# Shaping a nanobody against toluene monooxygenase

This site poses a problem of fitting greasy surfaces together. Its strands and loops present leucine, isoleucine, proline and methionine side chains, with backbone groups available for hydrogen bonding and a few charges nearby. A binder must cover the nonpolar surface while accommodating the polar groups.

The target is toluene monooxygenase from a Rhodocyclaceae bacterium, possibly just one domain of it: MSAFPFISNFQGDFLLQLVVSDVNANMDEVAESAAYHSVGRRVAPQPGKIVRVRKAGEADFFPRQLKVADSGLKPMDCLEFIFANPE

The starting binder is a nanobody: EVQLVESGGGLVQTGGSLRLSCTASGSISSLFAIGWYRQVPGTQYELVAGIIFWDIIQYEDSVKGRFTISRDNAKNTLYLQMNSLKPEDTGMYYCAGGSLDDLPMSWGQGTQVTVSS

This is the structural model for those sequences.
Amino acid sequence: MSAFPFISNFQGDFLLQLVVSDVNANMDEVAESAAYHSVGRRVAPQPGKIVRVRKAGEADFFPRQLKVADSGLKPMDCLEFIFANPE
Amino acid sequence: EVQLVESGGGLVQTGGSLRLSCTASGSISSLFAIGWYRQVPGTQYELVAGIIFWDIIQYEDSVKGRFTISRDNAKNTLYLQMNSLKPEDTGMYYCAGGSLDDLPMSWGQGTQVTVSS
């Protein structure tokens, strides 16, 4: 099974949500999955921004192209999603 | 929507044991994922142990071999047996669960675990 469930702590959202992605997804794809459940619902879109991903409680964001399978993340970990400039 | 209520927390000395219980208002076995999360003051939630994909068990590395998650479907109850407790296990422990629909996670009120040296 390649499914990767996690808890989304999305910037600006007041709900923590169960979201399911894939262990072969990279962090941008994980962020897209999380954003689907928050942005345009309880969180306003921020045009021109990307969404970065980090494990909740950690300061550093994962590299955008890093796959879940290579990240050390475990199913049901809590992830933080933050709007950022693309560079 | 499933309602979750935790119990079994308390004060215990290093090396001691506690058993947490989480009673569900609905069928616990129908949840895609259910588990225990903990939060120490000033930190984010950390998964401690979970039953995911209805029957696959996961543990945080720091608790493997010391904690055991289990459920009793007839009693609609999830358990966390915590052995060899350490001061770093101190925190508020929450039972949380979800299904595959578009609803938020259900969270209990939390039960405090305090491990003294």
């Amino acid at each position: 099974m390649s499914a990767f469930p996690f808890i989304s702590n999305f910037q600006g959202d007041f709900l923590l949500q169960l979201v399911v992605s894939d262990v072969n997804a990279n962090m941008d794809e994980v962020a897209e999955s999380a954003a689907y459940h928050s942005v345009g619902r309880r969180v306003a879109p921020q045009p021109g921004k990307i969404v970065r991903v980090r494990k909740a409680g950690e300061a550093d964001f994962f590299p955008r192209q890093l796959k879940v399978a290579d990240s050390g993340l475990k199913p049901m970990d809590c992830l933080e999603f933050i709007f950022a400039n693309p560079e | 929507e499933v309602q979750l209520v935790e119990s079994g927390g308390g004060l215990v000395q290093t090396g001691g044991s506690l058993r947490l219980s989480c009673t569900a208002s609905g069928s616990i076995s129908s949840l895609f994922a259910i588990g225990w999360y903990r939060q120490v003051p000033g930190t984010q939630y950390e998964l401690v142990a979970g039953i995911i994909f209805w029957d696959i068990i996961q543990y945080e590395d720091s608790v493997k071999g010391r904690f055991t998650i289990s459920r009793d479907n007839a009693k609609n109850t999830l358990y966390l047996q915590m052995n060899s407790l350490k001061p770093e296990d101190t925190g508020m422990y929450y039972c949380a669960g979800g299904s595959l629909d578009d609803l938020p996670m259900s969270w209990g009120q939390g039960t405090q675990v305090t491990v003294s040296s």

Numbering runs sequentially along each chain, rather than by an antibody scheme. All structures and binding changes here are computed by a model, and none is measured.

At the outset, the binder's CDR1 and CDR2 loops cover the target's Pro5, Leu18, Pro75 and Met76, while CDR3 lies along Leu15 to Leu18. The framework also makes contacts. Each round alters the current lead, initially this starting design.

## Round 1: isoleucine 52 to glutamate, glycine 98 to glutamine

The binder's Ile52, in CDR2, packs against the target's Pro75 and Met76, while Gly98, in CDR3, grazes its Leu18. On this prediction, the two substitutions would make binding weaker. The variant has no reliable pose. A charge against nonpolar side chains could be costly, but this round cannot separate the two changes.

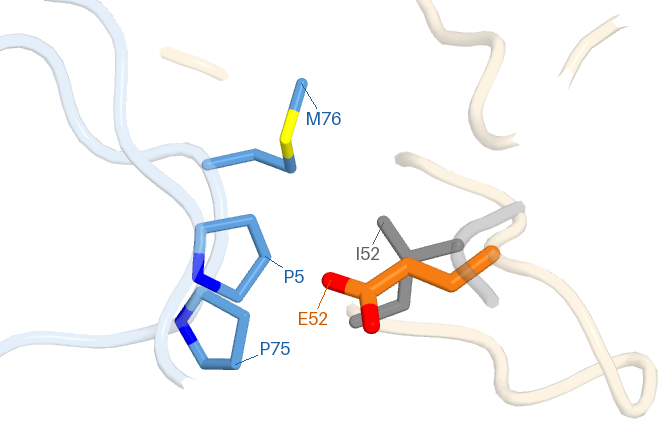
Isoleucine 52 to glutamate, overlaid on the earlier pose, with the old side chain gray, the new one orange and the target's Pro5, Pro75 and Met76 blue. Dashes in these pictures mark polar contacts in a single prediction; the text counts only contacts that most of the models share.

## Round 2: tyrosine 59 to valine

The binder's Tyr59, in CDR2, only brushes the target's Lys74. The binder bearing valine is predicted to engage the target less tightly than the current lead does. Its placement is uncertain, and so marginal a contact hardly explains the loss. The tyrosine may support the nanobody's own structure.

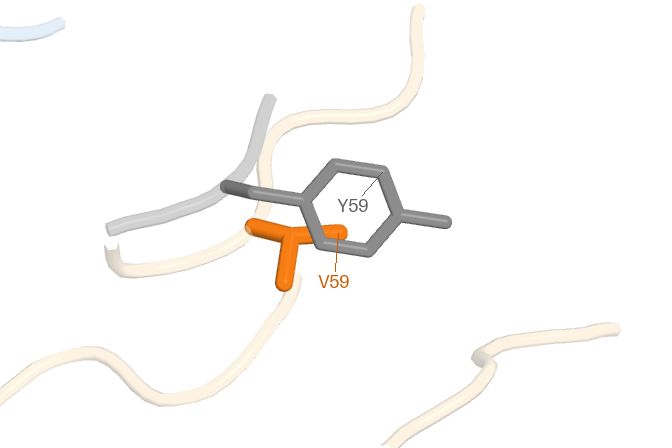
Tyrosine 59 to valine, with no target residue near enough to draw.

## Round 3: glycine 98 to glutamine

Here the binder's Gly98, beside the target's Leu18, changes alone. Introducing glutamine lowers the predicted affinity and leaves no dependable pose. This substitution is therefore unfavorable by itself, perhaps because CDR3 needs glycine's small size or backbone freedom here.

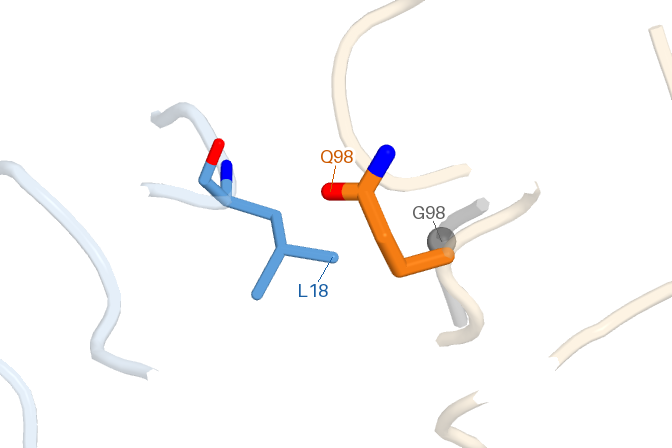
Glycine 98 to glutamine, overlaid on the earlier pose, beside the target's Leu18.

## Round 4: glycine 98 to serine, leucine 100 to isoleucine

These CDR3 residues lightly touch the target, Gly98 at Leu18 and Leu100 at Val20. The model suggests the pair would make binding weaker, and it cannot place the variant with confidence. Even serine may crowd position 98, although isoleucine's branching near the backbone could equally be responsible.

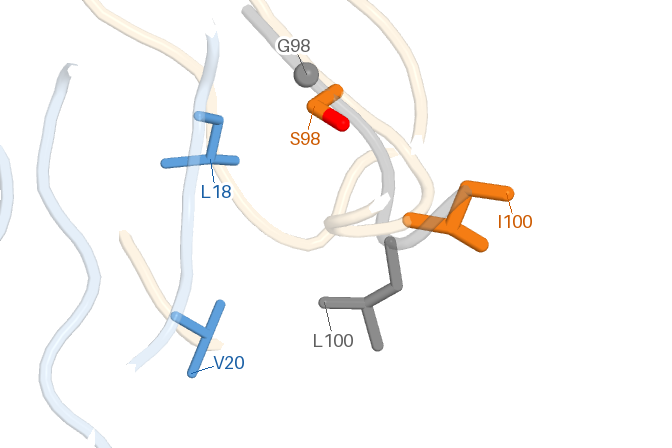
Glycine 98 to serine and leucine 100 to isoleucine, near the target's Leu18 and Val20.

## Round 5: isoleucine 56 to lysine

The binder's Ile56, in CDR2, has no lasting contact with the target. The binder bearing lysine is predicted to engage more tightly, and becomes the current lead.

Lysine makes no lasting contact either. Elsewhere, the binder's Gln58 gains a hydrogen bond to the target's Pro75 backbone and its Met105 packs against the target's Leu16, while its Asp102 loses a hydrogen bond to the target's His37. The benefit seems indirect, perhaps because lysine suits a position facing water.

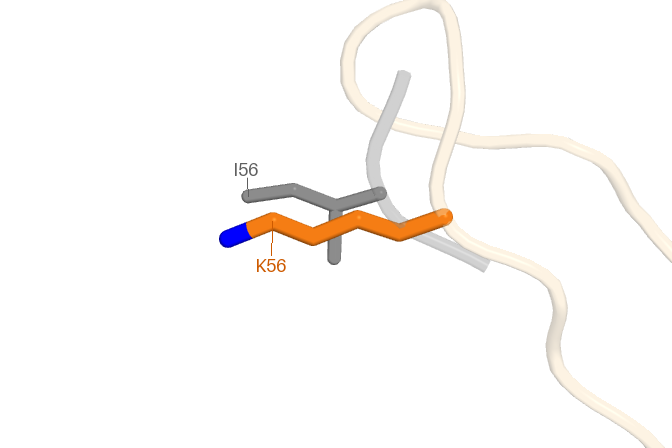
Isoleucine 56 to lysine, with no target residue close enough to show.

## Round 6: phenylalanine 32 to leucine, phenylalanine 53 to methionine

Phe32, in the binder's CDR1, rests on the target's Pro5 and Leu18, and Phe53, in CDR2, on its Pro5 and Pro75. Introducing both substitutions sharply lowers the predicted affinity, and no convincing pose emerges. Both replacements are nonpolar, so shape may matter at one or both positions.

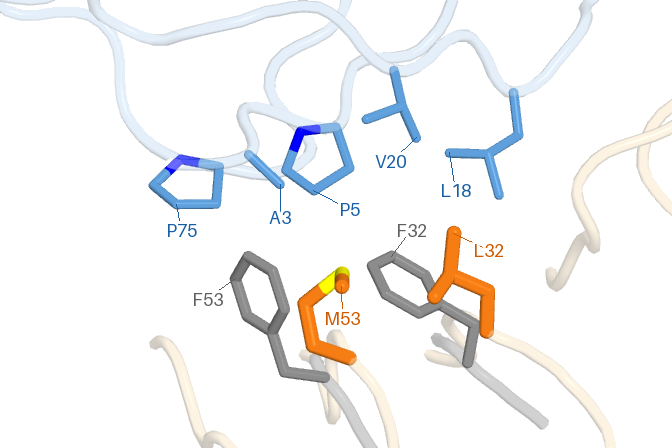
Phenylalanine 32 to leucine and phenylalanine 53 to methionine, with the target's Ala3, Pro5, Leu18, Val20 and Pro75.

## Round 7: proline 104 to glycine

The binder's Pro104, in CDR3, sits against the target's Leu15. On this prediction, glycine would make binding much weaker. The pose becomes unreliable. Proline restricts the backbone whereas glycine frees it, so this particular lead may depend on that restraint or on the ring's packing.

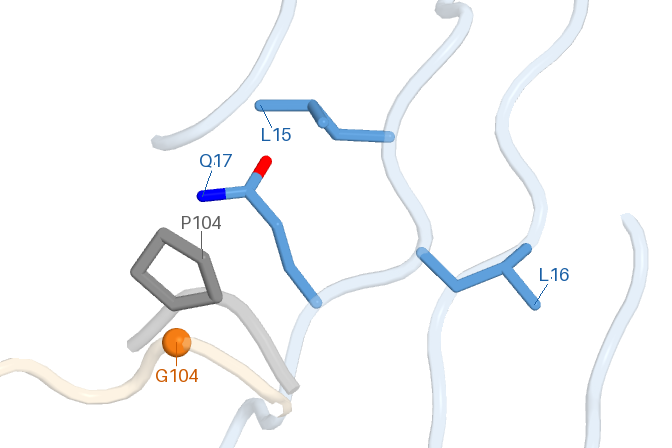
Proline 104 to glycine, beside the target's Leu15, Leu16 and Gln17.

## Round 8: phenylalanine 32 to asparagine, leucine 103 to phenylalanine

The binder's Phe32 covers the target's Pro5 and Leu18. Its Leu103, in CDR3, packs against the target's His37 and forms a backbone hydrogen bond with Leu18. The doubly substituted binder is expected to engage less tightly than the current lead. With no trustworthy pose, the cause stays open, though a ring at 103 might disturb the backbone pairing.

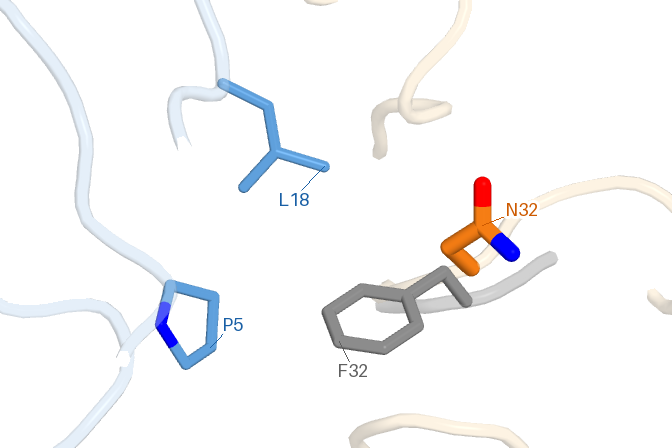
Phenylalanine 32 to asparagine, near the target's Pro5 and Leu18.

## Round 9: phenylalanine 53 to glycine

The binder's Phe53 lies against the target's Pro5 and Pro75. Introducing glycine lowers the computed affinity and leaves the pose unresolved. Aromatic faces pack well against proline rings, and removing the side chain presumably forfeits that fit.

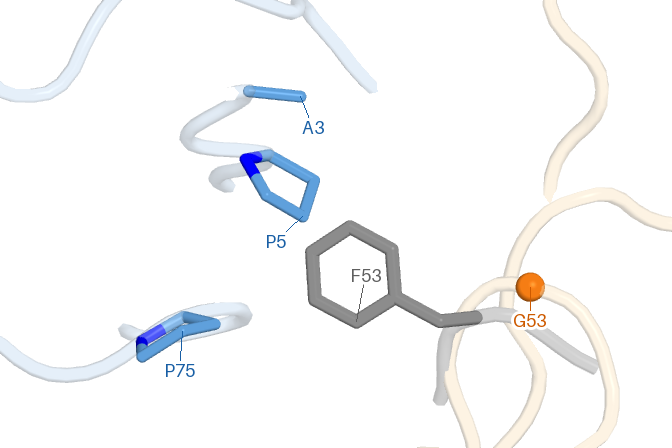
Phenylalanine 53 to glycine, with the target's Ala3, Pro5 and Pro75.

## Round 10: leucine 100 to phenylalanine, methionine 105 to tyrosine

The binder's Leu100 skims the target's Leu18 and Val20. Its Met105, also in CDR3, nestles among the target's Ile7, Leu16, Gln17, Leu18 and Met76, with a backbone hydrogen bond to Leu16. On this prediction, the pair would make binding far weaker. No credible pose results. A rigid tyrosine may not fit where flexible methionine does, but position 100 could contribute too.

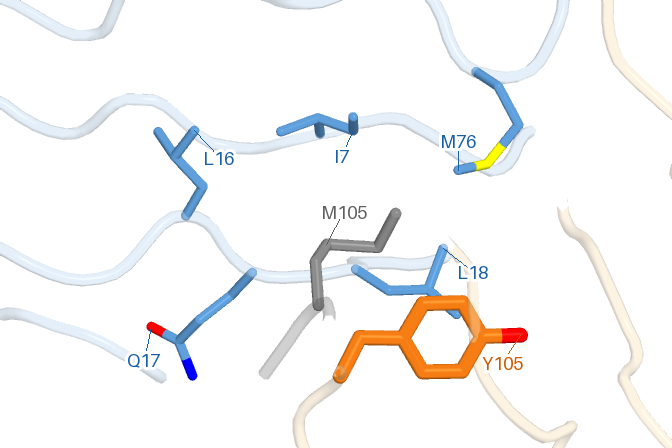
Methionine 105 to tyrosine, overlaid on the earlier pose, among the target's Ile7, Leu16, Gln17, Leu18 and Met76.

## Round 11: phenylalanine 53 to leucine

This substitution again replaces the binder's ring against the target's Pro5 and Pro75. The binder bearing leucine is predicted to engage far less tightly than the current lead, and its placement is uncertain. Nonpolar character alone seems insufficient, suggesting that the flat ring matters. The contacts do not explain why leucine fares worse than glycine.

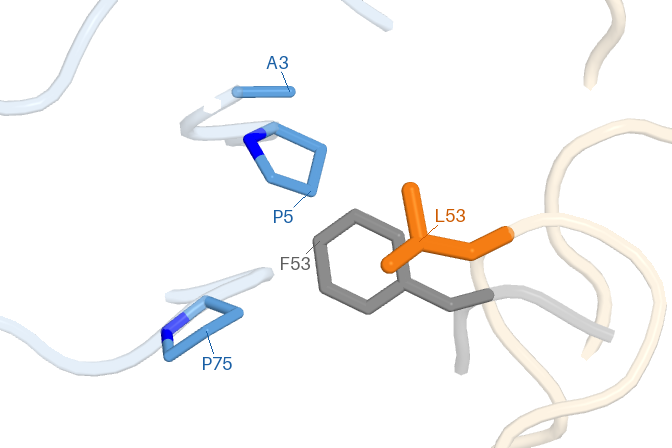
Phenylalanine 53 to leucine, with the target's Ala3, Pro5 and Pro75.

## Round 12: isoleucine 52 to tryptophan

The binder's Ile52 contacts the target's Pro75 and Met76. Introducing tryptophan raises the predicted affinity, and this variant becomes the current lead.

Trp52 keeps both contacts and also reaches the target's Ala3 and Pro5, so its broad ring probably helps by bridging two nonpolar patches. The binder's Phe32, Ala33 and Gln58 gain packing on the target's Val20, Leu18 and Lys74, respectively. In exchange, Phe53 leaves the target's Pro5, Met105 leaves its Met76, and Gln58 loses its hydrogen bond to Pro75.

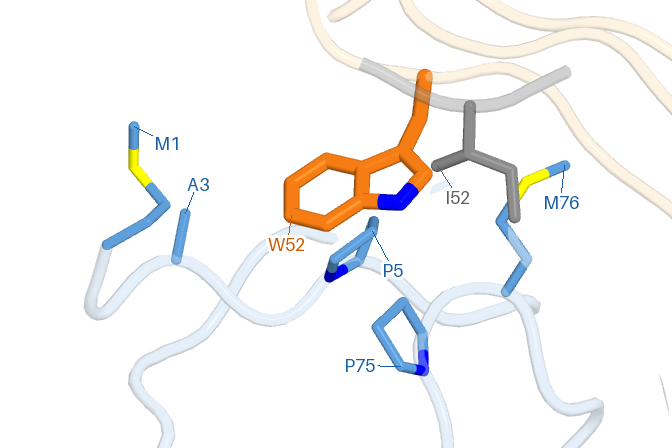
Isoleucine 52 to tryptophan, with the target's Met1, Ala3, Pro5, Pro75 and Met76.

## Round 13: tyrosine 59 to arginine

The binder's Tyr59 remains at the fringe of the target's Lys74. According to the model, arginine would make binding weaker. It touches Lys74 just as lightly, so the contacts offer little explanation. Charge repulsion is possible, but uncharged valine also lost ground, which points toward a role for tyrosine itself.

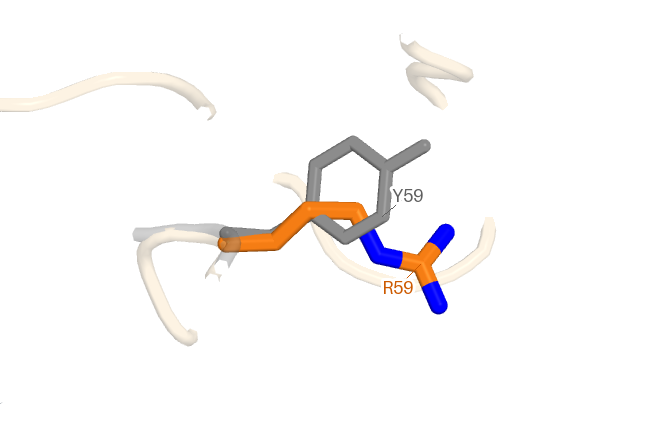
Tyrosine 59 to arginine, with no target residue within drawing range.

## Round 14: isoleucine 51 to phenylalanine, tryptophan 54 to glycine

In the binder's CDR2, Ile51 grazes the target's Met76 and Trp54 makes no persistent contact. The binder bearing both substitutions is predicted to engage more tightly, and becomes the current lead.

Phe51 still only grazes Met76, Gly54 stays clear of the target, and the binder's Met105 loses its packing on the target's Leu16. These contacts do not explain the gain. Either change might help the loop present Trp52 and Phe53.

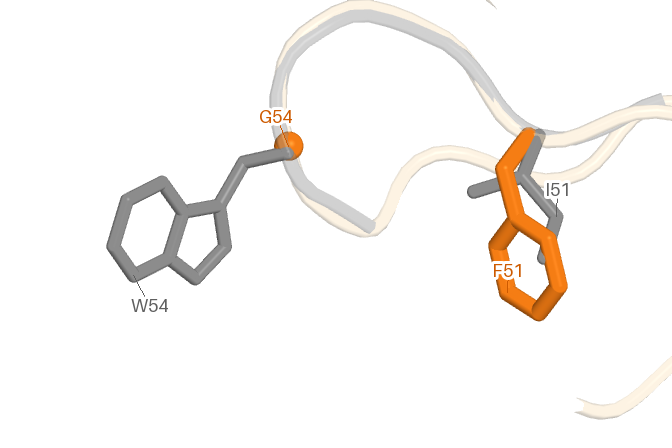
Isoleucine 51 to phenylalanine and tryptophan 54 to glycine, with no target residue near enough to draw.

## Round 15: phenylalanine 32 to aspartate, proline 104 to glycine

The binder's Phe32 now packs against the target's Pro5, Leu18 and Val20, and its Pro104 against the target's Leu15. Introducing this pair raises the predicted affinity, and both substitutions are carried forward.

Asp32 only brushes the target's Leu18, and Gly104 skims its Leu15 to Gln17. The binder's Phe53 gains contacts with the target's Ala3, Pro5 and Val20, apparently taking over surface that Phe32 vacates. In the framework, Gln44 loses a hydrogen bond to the target's Asn9, and Tyr45 leaves its Leu16.

Glycine 104 alone was strongly unfavorable in round 7. Since CDR2 has also changed in the meantime, we cannot credit aspartate with the reversal. A substitution's effect depends on its context.

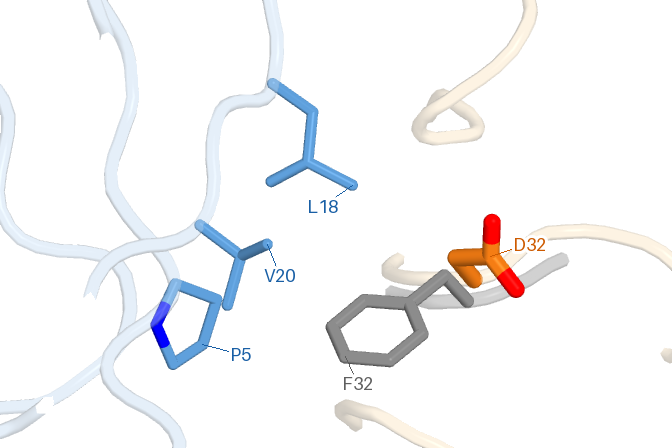
Phenylalanine 32 to aspartate, near the target's Pro5, Leu18 and Val20.

## Round 16: glycine 35 to leucine

The binder's Gly35, in CDR1, lies at the edge of the target's Met76. On this prediction, leucine would make binding much weaker. Leu35 and Ala33 both gain packing on Met76, but the binder's Tyr37 loses it, and Ala33 leaves the target's Leu18. The added bulk probably displaces a better arrangement.

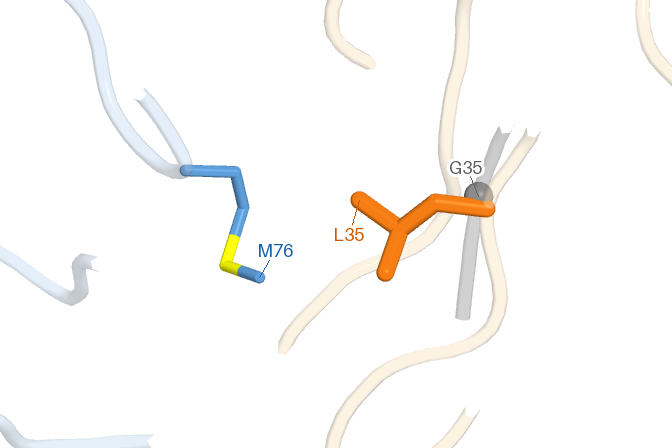
Glycine 35 to leucine, beside the target's Met76.

## Round 17: isoleucine 34 to tyrosine

The binder's Ile34, also in CDR1, scarcely touches the target's Met76. The binder bearing tyrosine is predicted to engage about as tightly as the current lead, which is retained. Tyr34 remains marginal, although neighboring Ala33 gains packing on Met76. Side chain 34 probably points away from the interface.

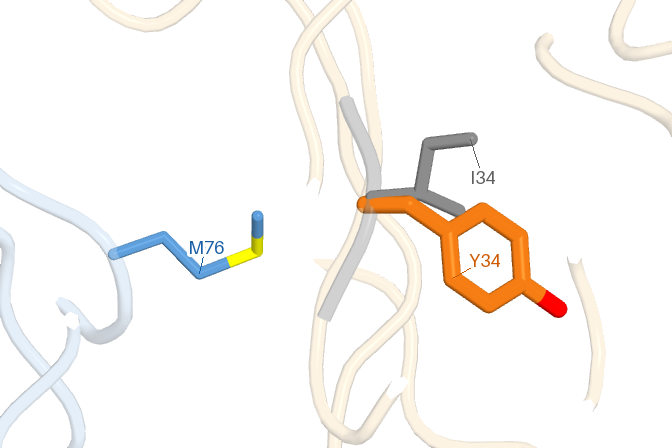
Isoleucine 34 to tyrosine, near the target's Met76.

## Round 18: leucine 100 to tyrosine, glycine 104 to tyrosine

The binder's Leu100 now packs along the target's Leu18, Val19 and Val20, while Gly104 skims its Leu15 to Gln17. Introducing two tyrosines greatly lowers the predicted affinity. Tyr100 keeps only Val20, Tyr104 packs on Leu15, and the binder's Phe53 loses the target's Pro5. One or both rings may keep CDR3 from lying close to the strand.

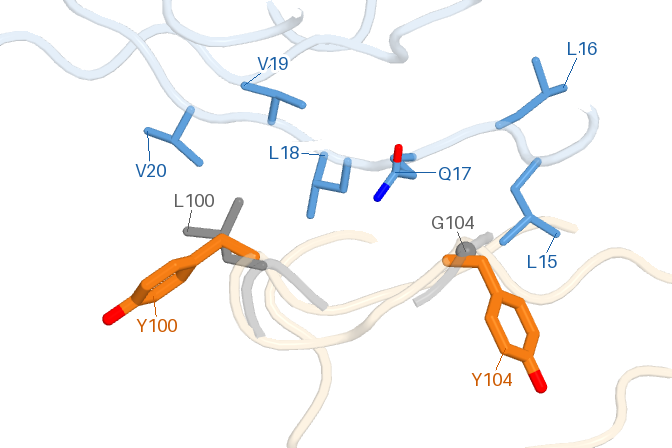
Leucine 100 to tyrosine and glycine 104 to tyrosine, along the target's Leu15 to Val20.

## The final design

The best design is the lead from round 15, carrying Asp32, Phe51, Trp52, Gly54, Lys56 and Gly104: EVQLVESGGGLVQTGGSLRLSCTASGSISSLDAIGWYRQVPGTQYELVAGFWFGDKIQYEDSVKGRFTISRDNAKNTLYLQMNSLKPEDTGMYYCAGGSLDDLGMSWGQGTQVTVSS

Its interface is modelled with confidence, and it is predicted to bind far better than the starting nanobody.

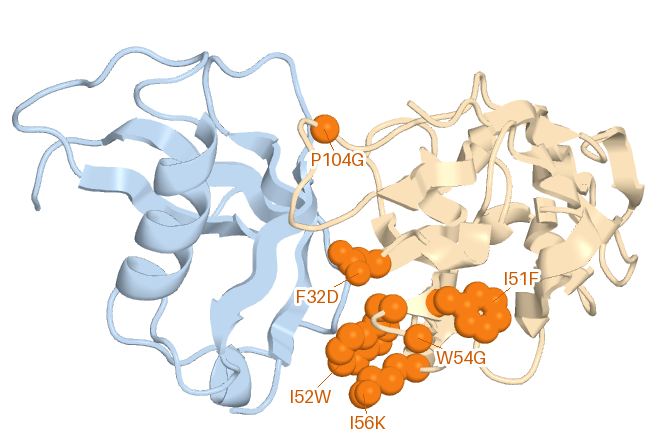
The final complex, with the target pale blue, the binder pale orange and the side chains that differ from the start as orange spheres.

## What this target wants from a binder

The predictions favor aromatic side chains at binder positions 52 and 53: tryptophan across the target's Pro5, Pro75 and Met76, and phenylalanine over its Ala3, Pro5 and Val20.

In CDR3, they favor keeping nonaromatic, nonpolar side chains, although these were only tested in pairs. Leu100 follows the target's Leu18 to Val20, while Met105 packs around its Ile7 and Leu16 to Leu18. Backbone hydrogen bonds link the binder's Met105 to the target's Leu16, and its Leu103 to the target's Gln17.

The modelled framework contacts are also extensive, though untested. The binder's Tyr37 and Leu47 enclose the target's Met76, its Trp107 covers the target's Ile7 and Leu16, and its Asp61 forms a salt bridge with the target's Lys74.

The predictions argue against added bulk at binder positions 35 and 98, losing the ring at 53, and replacing Tyr59. They favor Lys56 and the Phe51 and Gly54 pair, despite little direct contact, and support Asp32 and Gly104 only as a pair alongside the remodelled CDR2.